Biochemist: The target is an HPt domain-containing protein from Geodermatophilaceae: MTAPSESPADTGARRADEYLQLLADGRSEDAEALLTGLTDVRELVFLGAGLTTRARRTGRTLPTAMRAQASARQVLLGQLRDRNRFDLDGLRSWLREAAAEVQTVQRLAEAARQRLGDQASAG

The starting nanobody, numbered sequentially along its chain, is: QLQLVESGGGLVQAGGSMRLSCAASGSTNSTYGGWHRQAPGKQRELVAAILGSLTLYDDSVKGRFTISRDNTKNTVYLQMNSLKVEDTAVYYCARDSITDTTIKLYWGQGTQVTVSS

This is the structural model for those sequences.
Amino acid sequence: MTAPSESPADTGARRADEYLQLLADGRSEDAEALLTGLTDVRELVFLGAGLTTRARRTGRTLPTAMRAQASARQVLLGQLRDRNRFDLDGLRSWLREAAAEVQTVQRLAEAARQRLGDQASAG
Amino acid sequence: QLQLVESGGGLVQAGGSMRLSCAASGSTNSTYGGWHRQAPGKQRELVAAILGSLTLYDDSVKGRFTISRDNTKNTVYLQMNSLKVEDTAVYYCARDSITDTTIKLYWGQGTQVTVSS
Repeated sequence: MTAPSESPADTGARRADEYLQLLADGRSEDAEALLTGLTDVRELVFLGAGLTTRARRTGRTLPTAMRAQASARQVLLGQLRDRNRFDLDGLRSWLREAAAEVQTVQRLAEAARQRLGDQASAG
Repeated sequence: QLQLVESGGGLVQAGGSMRLSCAASGSTNSTYGGWHRQAPGKQRELVAAILGSLTLYDDSVKGRFTISRDNTKNTVYLQMNSLKVEDTAVYYCARDSITDTTIKLYWGQGTQVTVSS
């Protein structure tokens, strides 16, 4: 029995995780090679969906005061994608910014969890 | 705290050009820059935005206005060419400041642009 093939969405999600991990490890050349090695627009689109999903999911965990700003940035990223998806280089440029947003939101979410833990301990 | 200094506004004849500047101080992590405008009796509207290397323009200014960034001066620019009387407004710069614990948007005080026929 062969394993079922991975769906395009699942492949995109896996590639998003790989890309984010390469960036976190400071492996900039390898991260770029991942983007430039994908020459099919559909693969880049699914990678982008993986990044957007991660930023949105993490953004929902932020304190209420930050959620409006995080949501507005997601809207802006969507508008920017729509203006930059007409060639591979434009879409790759967008993917770099989308990944940076995931990293930003993840750092904010972790900092918020630490503050909540500290406040509960002080109480 | 992010402090914004807007400059470059004033009076210009229709068909002319003008560059607005938005210098930021006190921030080390700013990826968003935007220009909004507000004409008398109207709501403030987005004119142009830049996030990292990506740009977005309102349809009314496409091909005439260019937003850009100089990271060494921590300054965002709006180059306005082929100006029309309907571009007359107060122009506001918006910039973000992102720290480990906050996302915050800051606004300039506005600079008047007047386009005469």

Structural biologist: The structures and binding changes here are computed predictions, not laboratory observations.

Biochemist: Does changing the nanobody's threonine 101 to tryptophan favour or disfavour binding?

Structural biologist: It is predicted to do neither. This CDR3 position keeps its contact with target Arg115, and the larger ring also reaches Ala111, to no clear benefit. The starting design remains the running best.

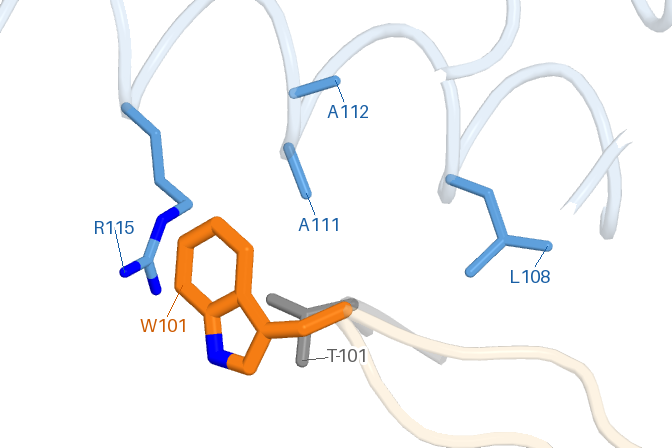
Threonine 101 to tryptophan near target Ala111 and Arg115, with the old side chain gray, the new one orange and target residues blue. Only one of the repeated predictions is pictured each time, with dashes for its possible hydrogen bonds; the text counts only contacts that most of the models share.

Biochemist: Is the isoleucine 98 to serine mutant worse at binding than the running best?

Structural biologist: Yes, far worse in the prediction. In CDR3, Ile98 rests against target Thr104, whereas the mutant has no reliable binding pose. Small, polar serine probably cannot supply that packing.

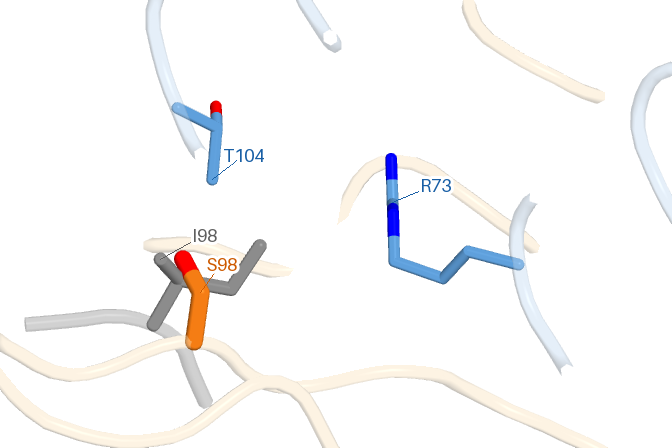
Isoleucine 98 to serine, with target Arg73 and Thr104.

Biochemist: Summarise the consequence of leucine 51 to glutamine.

Structural biologist: Greatly reduced predicted binding. Leu51 of CDR2 sits against target Leu76, Leu77 and Leu80. With glutamine the complex becomes uncertain, plausibly because a polar amide suits that greasy patch poorly.

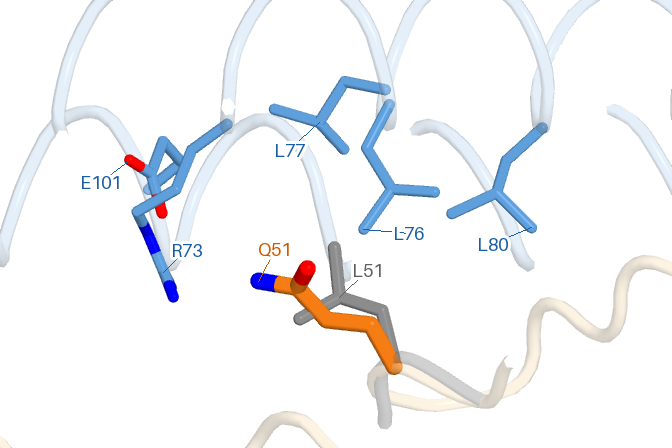
Leucine 51 to glutamine, overlaid on the earlier pose near target Leu76, Leu77 and Leu80.

Biochemist: If the leucine 105 to phenylalanine mutant were built, would it beat the running best?

Structural biologist: Most likely, yes, according to the model. Leu105 in CDR3 only grazes target Gln69, while phenylalanine lies against both Gln69 and Arg73. Its broad ring seems better able to cover those long side chains. This becomes the running best.

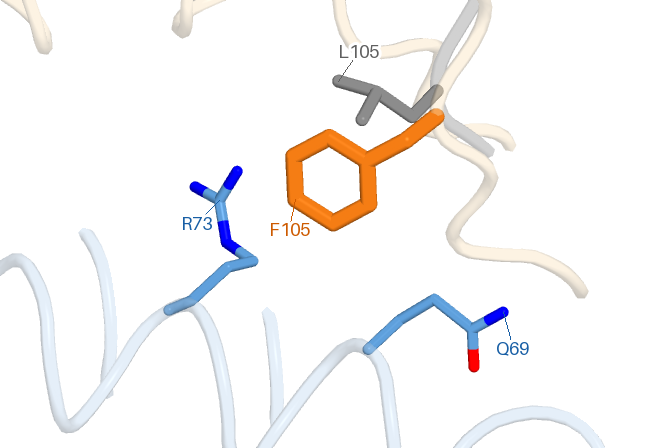
Leucine 105 to phenylalanine, with target Gln69 and Arg73.

Biochemist: Does isoleucine 98 to histidine favour or disfavour binding?

Structural biologist: It strongly disfavours predicted binding. Replacing the side chain that meets target Thr104 again leaves no dependable pose. A polar ring appears no better than serine at standing in for a branched hydrocarbon.

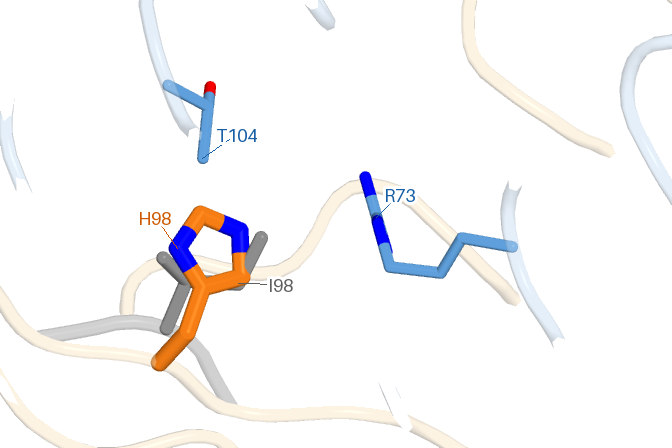
Isoleucine 98 to histidine, overlaid on the earlier pose near target Arg73 and Thr104.

Biochemist: Is threonine 99 to lysine worse than the running best?

Structural biologist: Yes, it is expected to bind far worse. Thr99 in CDR3 only brushes target Leu108, yet the mutant cannot be placed confidently. So slight a contact doesn't explain the loss, though added positive charge may be unwelcome on this arginine-rich surface.

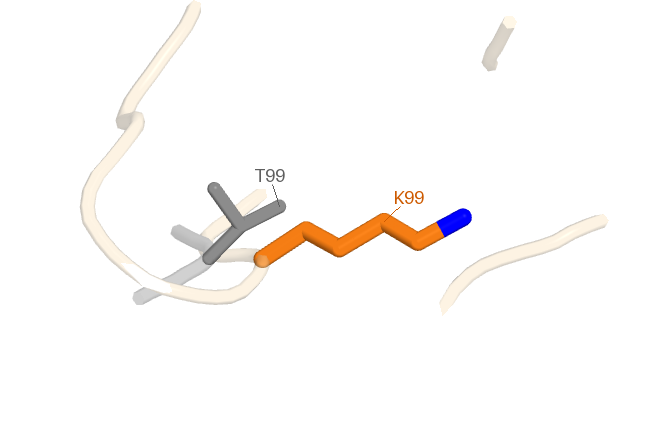
Threonine 99 to lysine, overlaid on the earlier pose, with no target residue close enough to draw.

Biochemist: Sum up the effect of aspartate 100 to glutamate with isoleucine 103 to tyrosine.

Structural biologist: Enhanced predicted binding. In CDR3, Asp100 skims target Arg107, Leu108 and Ala111, while the longer glutamate settles against Ala111. Tyr103 keeps isoleucine's contacts with target Gln69, Ala70, Arg73 and Leu108, adds Leu62 and Met66, and hydrogen-bonds to Glu101. Nanobody Thr31 loses its hydrogen bond to target Arg73. Neither substitution can be credited alone, and both are carried forward.

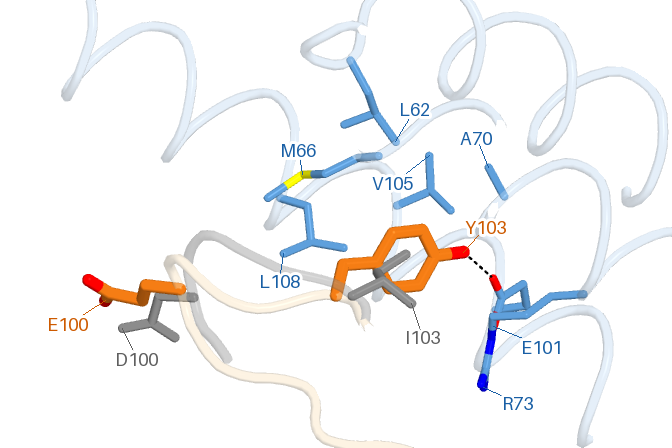
Aspartate 100 to glutamate and isoleucine 103 to tyrosine, with target Leu62, Met66 and Glu101.

Biochemist: Would serine 53 to arginine with leucine 56 to glycine beat the running best?

Structural biologist: Most likely, yes, the prediction says. In CDR2, Ser53 hardly reaches target Ser93 and Glu97, whereas Arg53 makes a backbone hydrogen bond to Glu97. Gly56 gives up leucine's packing against target Arg83.

Nearby, nanobody Thr55 gains a backbone hydrogen bond to target Asn84. The salt bridge to target Arg83 passes from nanobody Asp59 to Asp58, and nanobody Lys62 no longer holds its like charge near that arginine. The loop seems to resettle, though either substitution could be responsible. Both join the running best.

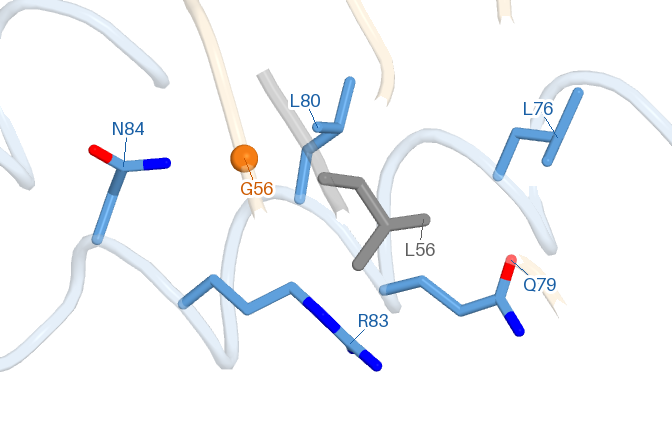
Leucine 56 to glycine, with target Leu80, Arg83 and Asn84.

Biochemist: Comment on whether glycine 52 to asparagine with isoleucine 98 to glutamine favours or disfavours binding.

Structural biologist: The pair disfavours modelled binding. Gly52 in CDR2 scarcely meets target Glu97, while asparagine packs against it and forms a hydrogen bond. Gln98, however, trades packing on target Thr104 for glancing contact with Arg73, Thr104 and Arg107. The earlier mutants make position 98 the likelier cause.

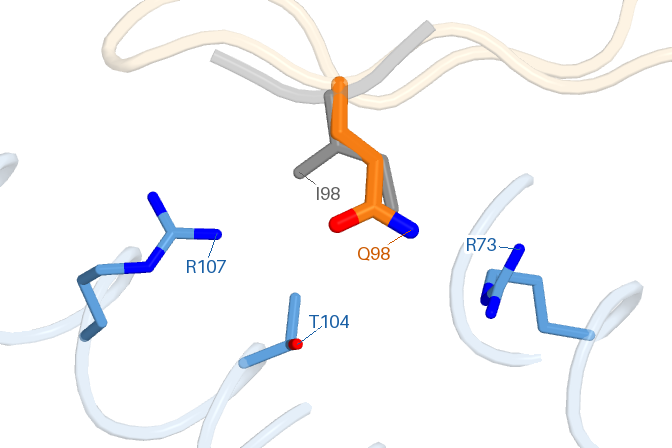
Isoleucine 98 to glutamine, with target Arg73, Thr104 and Arg107.

Biochemist: Is threonine 101 to tryptophan with tyrosine 103 to leucine worse than the running best?

Structural biologist: Yes, it is predicted to be worse. Trp101 simply keeps the contact with target Arg115. Leu103 loses target Leu62, Val105 and the hydrogen bond to Glu101, and nanobody Leu51 leaves target Leu77. Thinner packing may contribute, but the substitutions' effects aren't separated here.

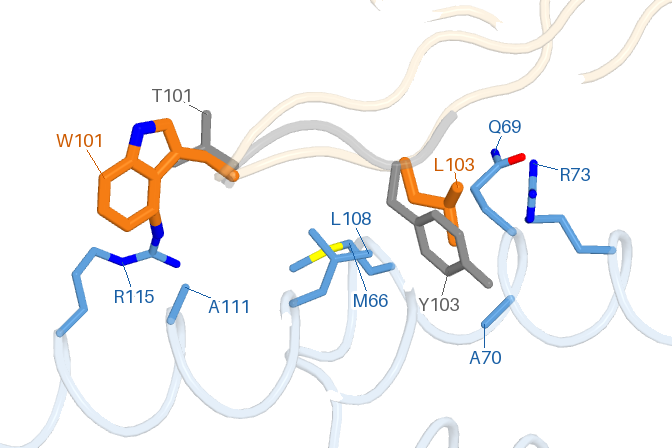
Threonine 101 to tryptophan and tyrosine 103 to leucine, with target Met66, Leu108 and Arg115.

Biochemist: What is the consequence of leucine 51 to glutamate with tyrosine 103 to phenylalanine?

Structural biologist: Sharply reduced computed binding, with no trustworthy pose. Glutamate puts a charge where leucine meets target Leu77, Leu80 and the acidic Glu97, and phenylalanine lacks the hydroxyl for bonding to target Glu101. Either could contribute.

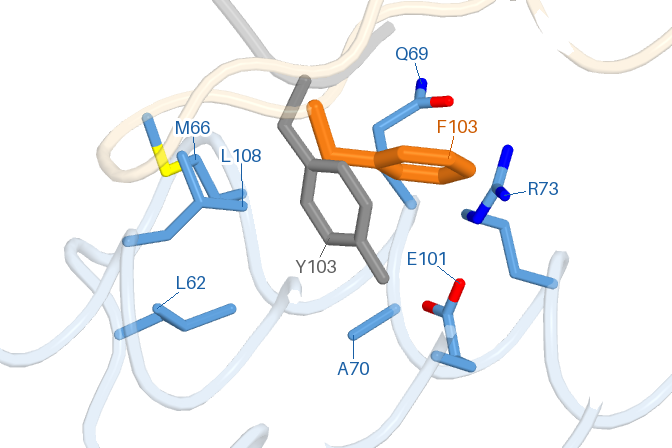
Tyrosine 103 to phenylalanine, overlaid on the earlier pose near target Met66, Arg73 and Glu101.

Biochemist: If built, would leucine 54 to tyrosine beat the running best?

Structural biologist: Probably not; it is predicted to fall far short. Leu54 in CDR2 nestles among target Leu80, Asn84, Ser93, Trp94 and Glu97. The mutant finds no convincing fit, suggesting that tyrosine is the wrong shape for this hollow.

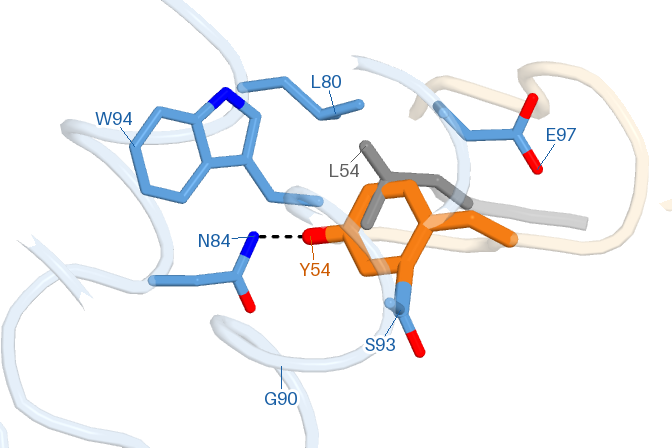
Leucine 54 to tyrosine, with target Leu80, Ser93 and Trp94.

Biochemist: Does leucine 54 to valine with phenylalanine 105 to tyrosine favour or disfavour binding?

Structural biologist: It heavily disfavours predicted binding, and the pose becomes uncertain. Valine may be too short for the hollow beside target Trp94. Tyrosine adds a hydroxyl where Phe105 now lies against target Ala72, Arg73 and Leu76, with a backbone hydrogen bond to Gln69. The blame can't be assigned to either alone.

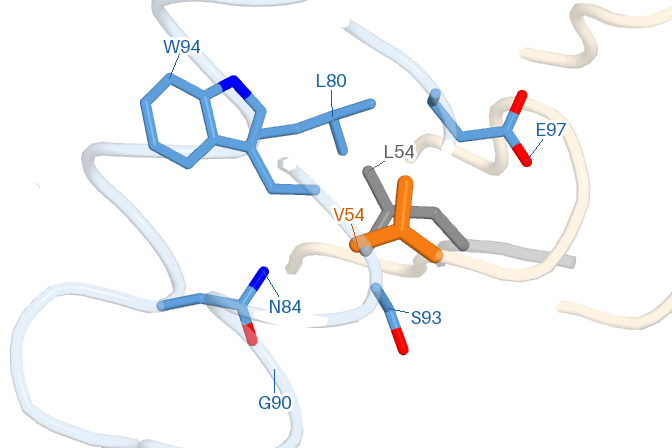
Leucine 54 to valine, with target Leu80, Trp94 and Glu97.

Biochemist: Is tyrosine 32 to phenylalanine with tyrosine 103 to phenylalanine worse than the running best?

Structural biologist: Yes, far worse as modelled. Position 32 in CDR1 still touches target Leu76. Phe103 keeps most of tyrosine's packing but loses target Val105 and the hydrogen bond to Glu101. These modest changes don't readily explain so large a drop.

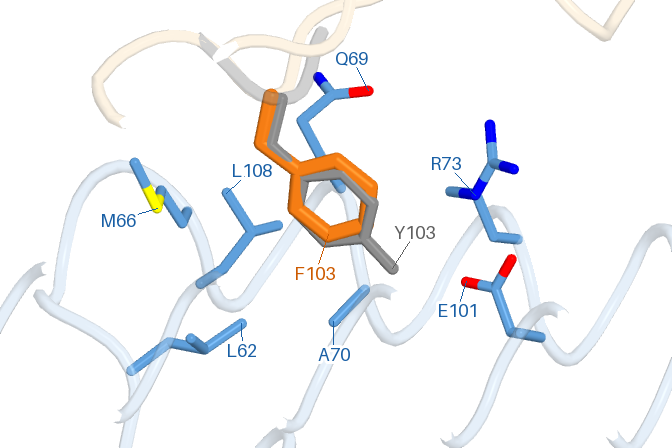
Tyrosine 103 to phenylalanine, with target Leu62, Met66 and Glu101.

Biochemist: Summarise the effect of aspartate 58 to glutamate.

Structural biologist: Essentially unaltered predicted binding. The CDR2 salt bridge to target Arg83 fades to a marginal contact, which suggests it is dispensable. The running best keeps Asp58.

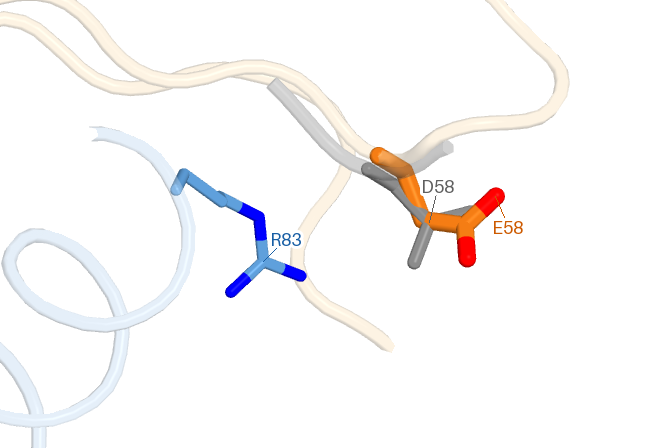
Aspartate 58 to glutamate, with target Arg83.

Biochemist: Would tyrosine 103 to isoleucine beat the running best?

Structural biologist: Probably not; they are predicted to be even. Isoleucine loses target Leu62, Val105 and the bond to Glu101, and nanobody Phe105 loses its backbone bond to target Gln69. In apparent compensation, nanobody Thr31 regains its hydrogen bond to target Arg73, and nanobody Ile98 picks up target Arg73 and Leu108. Tyrosine's hydrogen bond therefore looks inessential, though Tyr103 stays.

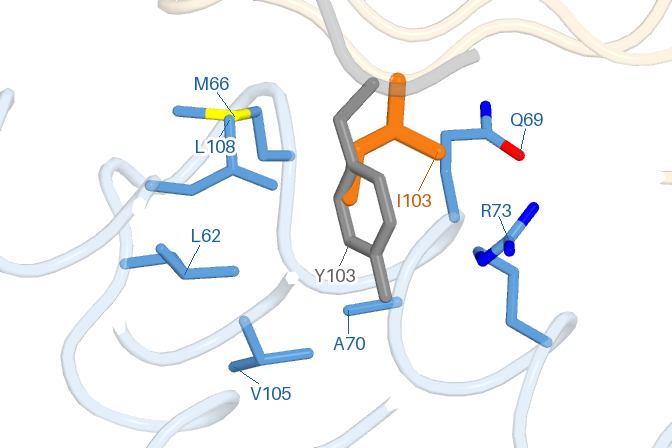
Tyrosine 103 to isoleucine, with target Leu62, Arg73, Val105 and Leu108.

Biochemist: Does tyrosine 103 to histidine favour or disfavour binding?

Structural biologist: It strongly disfavours expected binding, leaving no credible pose. Histidine's smaller, polar ring may be a poor match for target Met66, Ala70 and Leu108, which both tyrosine and isoleucine cover.

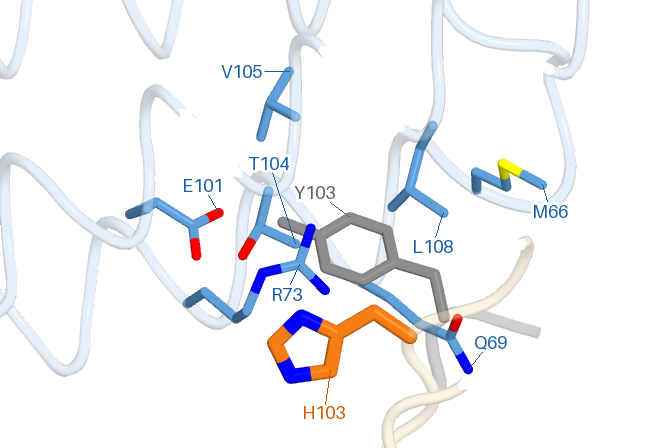
Tyrosine 103 to histidine, with target Met66, Glu101 and Leu108.

Biochemist: Which design is best overall?

Structural biologist: The one combining Arg53, Gly56, Glu100, Tyr103 and Phe105. It is predicted to bind far better than the start, with moderate confidence in its interface: QLQLVESGGGLVQAGGSMRLSCAASGSTNSTYGGWHRQAPGKQRELVAAILGRLTGYDDSVKGRFTISRDNTKNTVYLQMNSLKVEDTAVYYCARDSITETTYKFYWGQGTQVTVSS

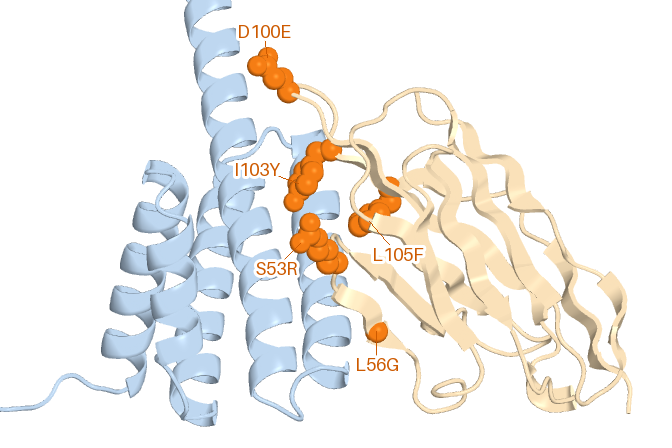
The final complex, with the target pale blue, the nanobody pale orange and side chains that differ from the start as orange spheres.

Biochemist: What does this target want from a binder?

Structural biologist: The predictions favour closely fitted hydrophobic side chains against its helices. In CDR2, that means Leu51 on target Leu77 and Leu80, and Leu54 beside target Trp94, supported by backbone hydrogen bonds to target Arg83, Asn84 and Glu97.

In CDR3, they favour Ile98 on target Thr104, Phe105 across target Ala72, Arg73 and Leu76, and tyrosine or isoleucine at 103. Nanobody Asp96 forms a salt bridge with target Arg73, though no mutant tests it.

They argue against polar replacements at nanobody positions 51 and 98, tyrosine at 54, lysine at 99 and histidine at 103. Phenylalanine at 103 is suspect, but appears only alongside other substitutions, and extra bulk at 101 brings no predicted gain.